# Fitting a Minibinder to PCC1

How can a small helical protein cover a greasy surface whose borders are charged? That was the problem posed by PCC1, an EKC/KEOPS complex subunit from *Debaryomyces hansenii*. At this site, nonpolar side chains from a helix and a strand lay among aspartates, an arginine and a lysine.

Our target was: MTTQTITDEKLSHQVSINIPFESEKQASIACNSLSPDLILRSTELSVSCRSSDRNLICEFSGSSDRVIRVAISSVIDNLKTIIECMDEFDAKEDVIFTEA

Our starting minibinder, 65 residues long, was: SLRSILEFLDAIEEILDVLADGDDIDEIETETLDIISSYEDENIELPYSIYKQIYEIIKEKRKKQ

A model of the two together, with the target as the first chain:
């Protein structure tokens, strides 16, 4: 039989973020730019990001609310930079007024 | 609407600060609602969804302890 019981060290808390972008291209660019290399700890935290249609989906699994909050903050900081670059690029390519 | 997304990300950061700093469940809820209400747009689902998921973890932890 086994010499060791399986302990529940797994990440027991999960938070999912779904960010709808304006296009599949924007969501894909954001996903690729975030890079999975930003995973901070595999034993206490797991972060995965993917794009589906025009949505960027980030899933956080962590051992505590604190670990998850820190991870979300890190991803958000990166996203802000990525989105500001997208906004600058769109303005340079198209000279249009907002329809608002 | 990239601008709207940036505003939602800012709101999430403010909510995360409230969740990290707050010890009082009523204060956390009040400050979070103030942040969400500053958005008059119908795209408040993102900040609220994140708040609710984390808040439930905190609430479950404190009740069971």
């Amino acid at each position: 039989m086994t010499t060791q019981t399986i302990t529940d060290e797994k990440l027991s808390h999960q938070v999912s973020i779904n960010i709808p972008f304006e296009s599949e291209k924007q969501a894909s660019i954001a996903c690729n730019s975030l890079s999975p290399d930003l995973i901070l700890r595999s034993t206490e935290l797991s972060v995965s990001c993917r794009s589906s249609d025009r949505n960027l989906i980030c899933e956080f699994s962590g051992s505590s609310d604190r670990v998850i909050r820190v991870a979300i903050s890190s991803v958000i900081d990166n996203l802000k930079t990525i989105i500001e670059c997208m906004d600058e690029f769109d303005a340079k390519e198209d000279v249009i007024f907002t329809e608002a | 609407s990239l601008r709207s997304i940036l505003e939602f990300l800012d709101a999430i950061e403010e909510i995360l600060d409230v969740l990290a700093d707050g010890d009082d469940i009523d204060e956390i809820e009040t400050e979070t609602l103030d942040i969400i209400s500053s958005y008059e747009d119908e795209n408040i689902e993102l900040p609220y969804s994140i708040y609710k998921q984390i808040y439930e973890i905190i609430k479950e932890k404190r009740k069971k302890q």

All the structures were predicted, and every verdict on binding was computed from them rather than measured.

At the outset, the binder's first helix lay along the target's helix, while its third reached the strand and target D65. Each round made several replacements in the best design so far, which we'll call the baseline.

## Round 1

As a result of L2F, L19F and N43L, predicted affinity was neither gained nor lost. In helix 1, binder F2 met the same target residues as leucine had: Q26, I83, M86 and D87. Binder F19 rested against target R69, which leucine had only grazed, and loop position 43 made no lasting contact. The baseline stayed.

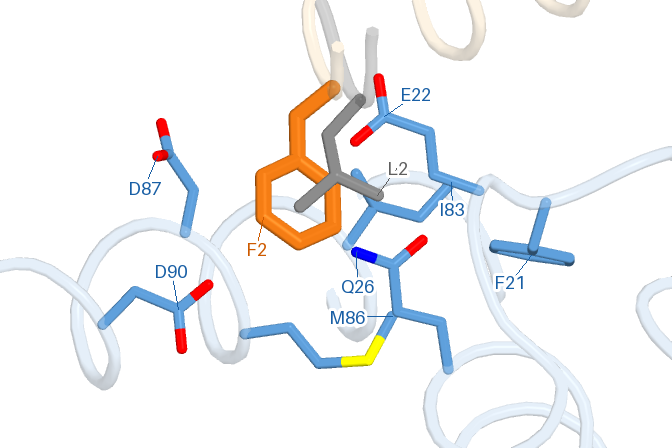
Here is L2F near target Q26, I83, M86 and D87, with the old side chain gray, the new one orange and target residues blue. Dashes in these pictures mark polar contacts in a single prediction; the text follows the consensus of the predictions, so the two can differ.

## Round 2

Following L2F, I54L, I58V and K64N, the target was predicted to be bound about as well as by the baseline. In helix 3, binder L54 added target V15 and I72 to its contact with R69, while the shorter V58 eased away from target D65. Position 64 stayed off the interface. We kept none of these.

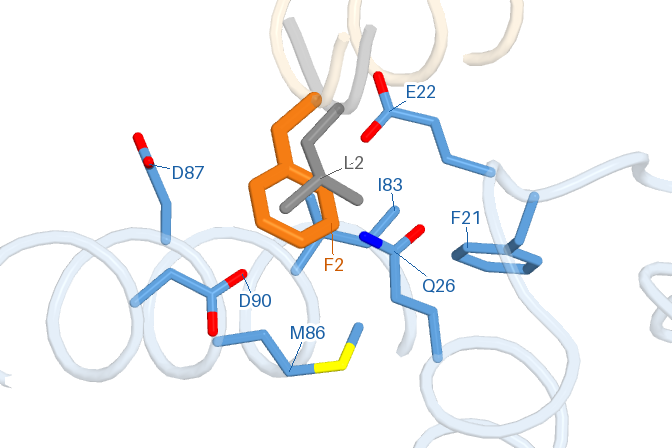
L2F is shown with target Q26, I83, D87 and D90.

## Round 3

The variant with I5T, E13L, L46D and I50V was a far weaker binder in the prediction. No reliable arrangement of the complex emerged. Binder I5 had covered target F21 and I83, and binder L46 had covered target I19, so making those two positions polar may have spoiled their nonpolar packing.

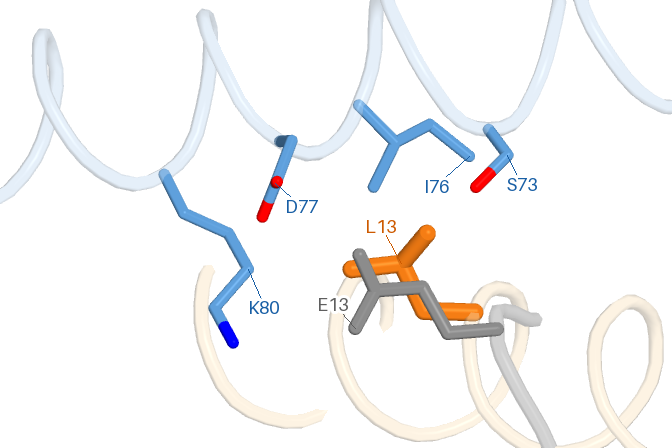
E13L appears with target S73, I76, D77 and K80.

## Round 4

Placed in the baseline, L2F, E7Q and I58V seemed unfavorable to predicted binding. Binder position 7 made no lasting contact either way. Binder V58 let go of target D65, and helix 3 also lost the hydrogen bond from Q53 to the backbone of target S16, suggesting a looser seat for that helix.

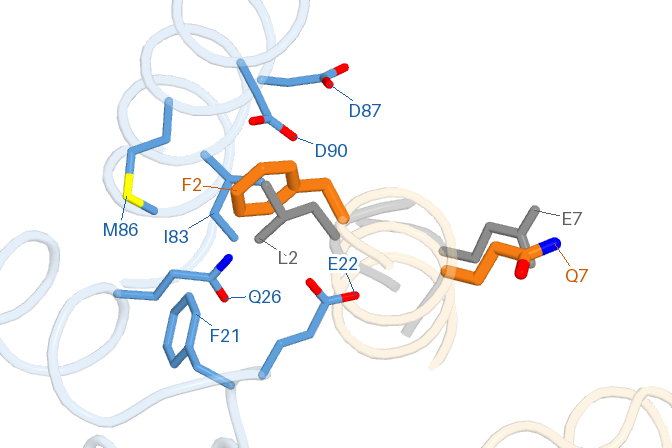
L2F and E7Q are shown with target Q26, I83, M86 and D87.

## Round 5

The L6M and K61E replacements seemed to do nothing for computed affinity. Binder M6 lay against target K80 and I83, just as leucine had. Binder position 61 traded its salt bridge with target D65 for hydrogen bonds to target H13 and the D65 backbone, perhaps offsetting the repulsion between two acids. The starting design remained our baseline.

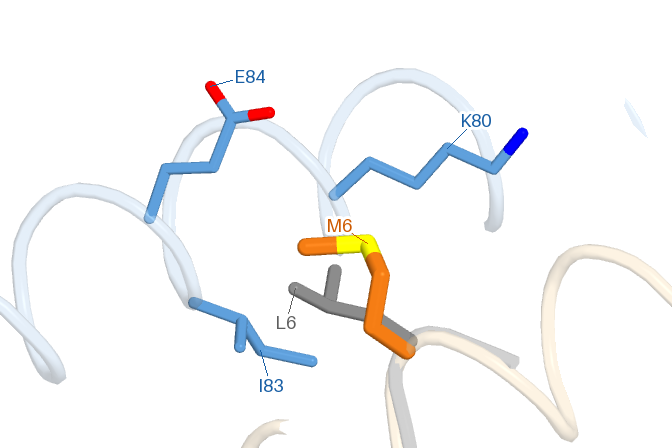
L6M sits beside target K80, I83 and E84.

## Round 6

The combined effect of L2F, I5T, E13L and I58V was to reduce predicted binding. Binder T5 found a hydrogen bond to the backbone of target P20. However, binder L13 could not keep glutamate's salt bridge to target K80, and V58 again left target D65. No single replacement could be blamed.

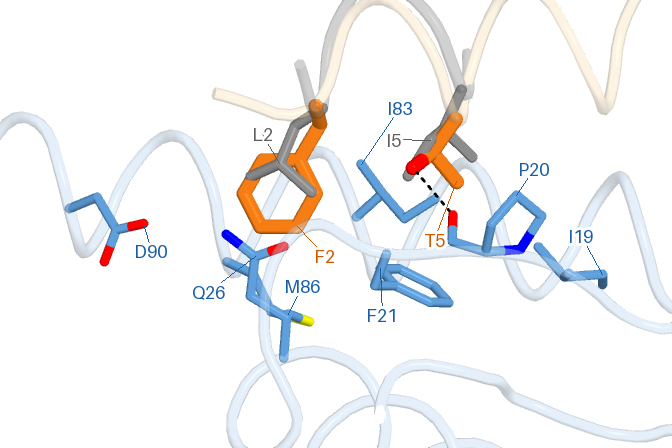
L2F and I5T appear with target P20, F21, Q26 and I83.

## Round 7

As a result of L2F, F8L, S49D and K61E, predicted affinity rose, and all four entered the baseline. Binder L8 brushed target I19 and P20, where phenylalanine had made no lasting contact. Binder D49, like serine, only grazed target S16, and binder E61 hydrogen-bonded to target H13. L2F and K61E had each appeared without a gain, which hinted at the other two or at the combination.

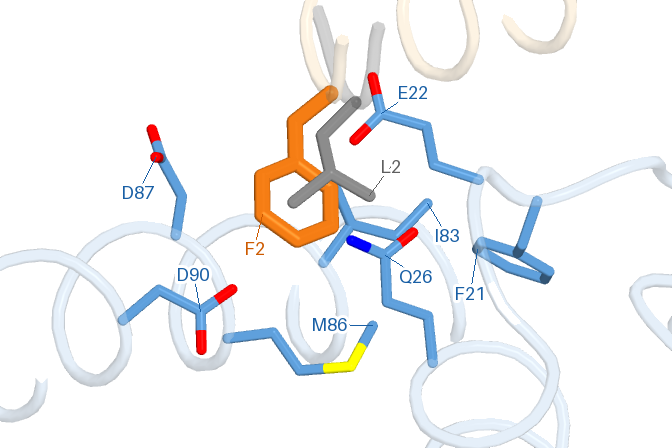
L2F is drawn among target Q26, I83, M86 and D87.

## Round 8

Following I25L, I50V and K63A, the target was expected to be bound better, and we carried all three forward. Binder V50 touched target I17 as isoleucine had, while binder positions 25 and 63 stayed off the interface. The contacts did not explain this gain.

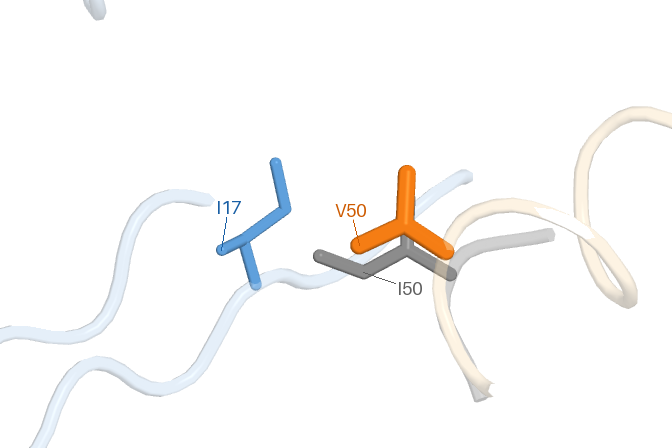
I50V is shown beside target I17.

## Round 9

The variant carrying L19D, I57M and I58H was modelled as a far weaker binder than the baseline. Binder D19 formed no steady pair with target R69, despite their opposite charges. Binder M57 shifted from target H13 to R69, and H58 left target D65. Binder L9, L46 and I54 each lost a contact too, suggesting a disturbance across both binding helices.

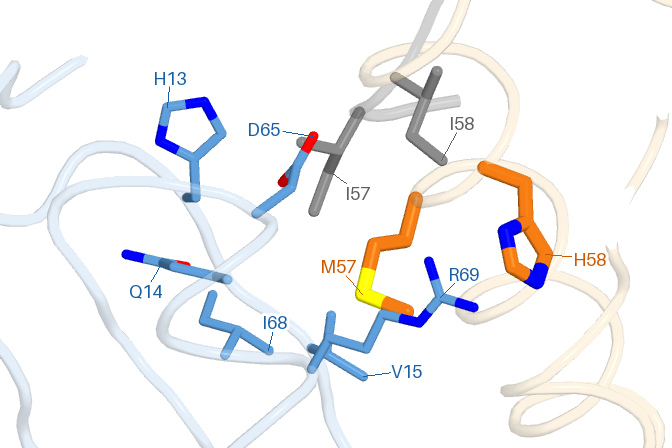
I57M and I58H appear with target H13, D65 and R69.

## Round 10

Placed in the baseline, F2L and L19F seemed favorable to predicted binding, and both were kept. The restored binder L2 held the same four neighbors, while binder F19 turned a glancing touch on target R69 into real packing. An aromatic ring can lie well against arginine, which may have helped. Yet L19F had brought no net gain alongside L2F and N43L, so the return to leucine may also have mattered.

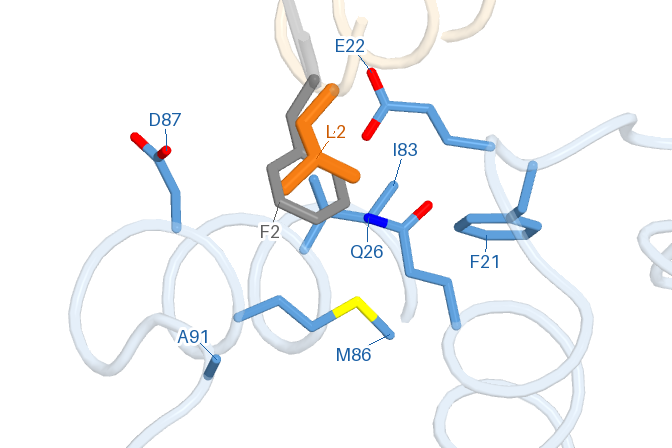
F2L is drawn among target Q26, I83, M86 and D87.

## Round 11

The E13W, I54E and I57K replacements seemed to hurt predicted binding severely, leaving the binder's placement uncertain. Binder I54 had rested on target R69, and I57 on target H13 and D65. The new charges looked complementary on paper, but may have been poor substitutes for that packing. Tryptophan also removed the acid that had paired with target K80.

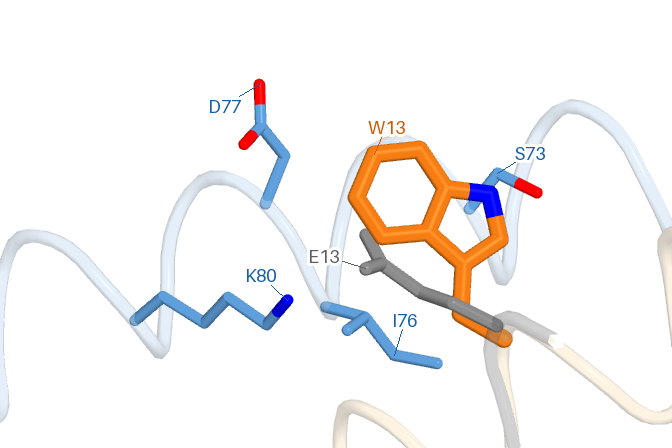
E13W appears with target S73, I76, D77 and K80.

## Round 12

Together, E13A and E60Q left computed binding comparable to the baseline, which stayed as it was. Binder A13 gave up the salt bridge to target K80 and most contact with I76, but escaped the like charge of target D77. Binder Q60 gained a hydrogen bond to target H13. These effects may have cancelled.

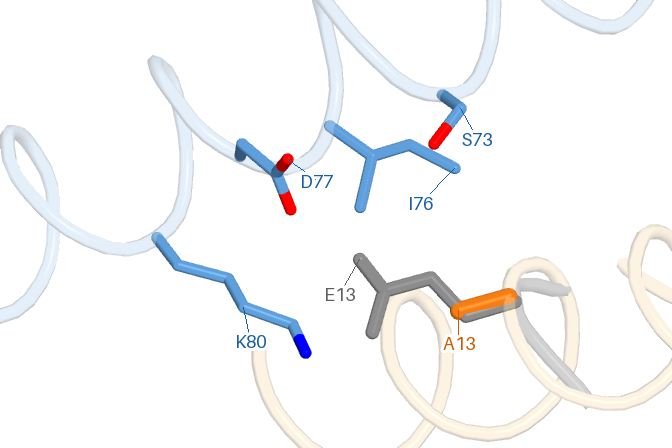
E13A is shown with target S73, I76, D77 and K80.

## Round 13

As a result of S1Y, F19Q, Q53W and E61L, a great deal of predicted affinity was lost. There was no trustworthy complex to inspect. Binder Q53 and E61 had hydrogen-bonded to the target backbone at S16 and D65, and binder F19 had covered target R69. Losing any of these could have contributed.

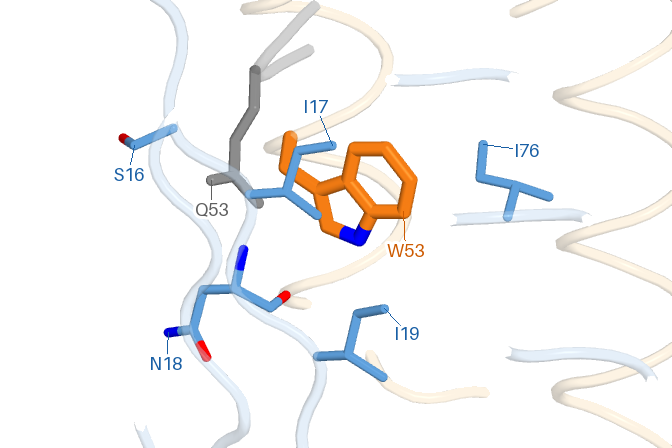
Q53W appears near target S16, I17 and N18, with the old binder laid onto the new pose.

## Round 14

Following L6M, E13L, L46D and I58V, the target was predicted to be bound less well. Binder M6 and V58 preserved the earlier contacts, but L13 lost the salt bridge to target K80, and D46 left target I19. A carboxylate is costly to strip of water, so it probably suited that nonpolar patch poorly.

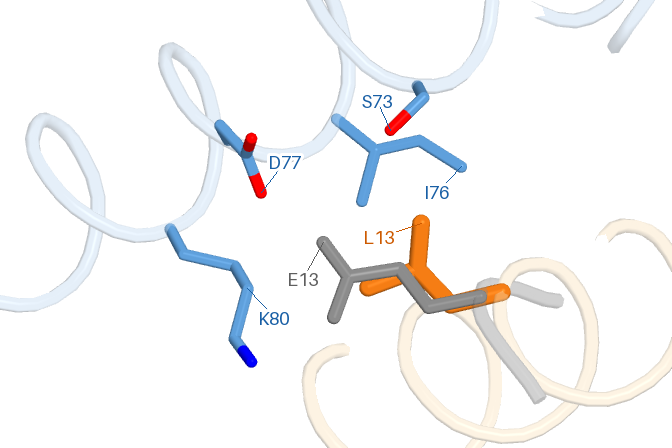
E13L is drawn beside target S73, I76, D77 and K80.

## Round 15

The L2R and A20W variant was computed to be a far weaker binder. Binder R2 gained salt bridges to target D87 and D90, and binder W20 reached target R66 and V70, where alanine had only skimmed R69. These added contacts did not explain the loss, though partly burying a charge or fitting in a bulky ring may have been costly.

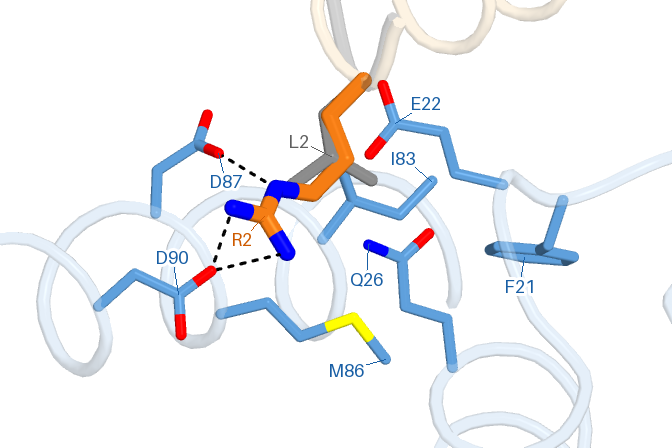
L2R sits among target I83, M86, D87 and D90.

## Round 16

Placed in the baseline, L2F, E29R and L46E seemed strongly unfavorable to predicted binding, and the model could not place the binder reliably. Binder position 29, in helix 2, had been off the interface, and F2 had been tolerated before. Suspicion therefore fell on replacing the leucine that covered target I19 with an acid.

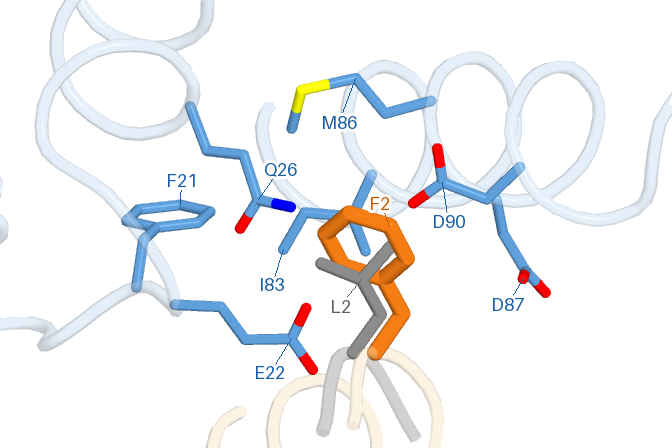
L2F appears with target Q26, I83, M86 and D87.

## What this target wanted

The best design came from round 10: SLRSILELLDAIEEILDVFADGDDLDEIETETLDIISSYEDENIELPYDVYKQIYEIIKEERAKQ

It carried F8L, L19F, I25L, S49D, I50V, K61E and K63A. Its interface was confidently modelled, and it was predicted to bind far better than the starting design.

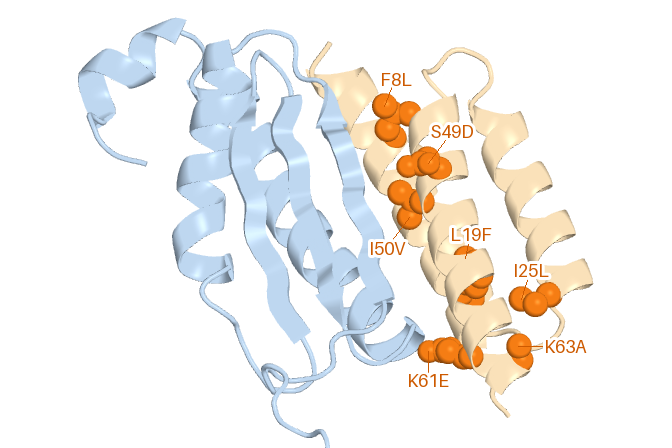
The whole final complex shows the target in pale blue and the binder in pale orange, with side chains that differ from the start as orange spheres.

In helix 1, the predictions favored a nonpolar face made of binder L2, I5, L6, L9, I12 and L16, covering target F21, I72, I76, I83 and M86. An aromatic F19 met target R69. Binder D10 and E13 paired with target K80, although E13 was dispensable in one combination.

In helix 3, they favored aliphatic side chains at binder 46 and 50, against target I19 and I17, and at binder 54, 57 and 58, around target R69, H13 and D65. Polar Q53 and E61 on the binder supplied hydrogen bonds to the target backbone.

The predictions argued against acids at binder 46, which accompanied a loss every time. They also disfavored combinations that put charges at binder 2, 19, 54 or 57, or tryptophan at 13, 20 or 53. Since replacements always came in groups, these warnings remained inferences, but they shared a lesson: preserve the nonpolar packing, even where a nearby charge invites a salt bridge.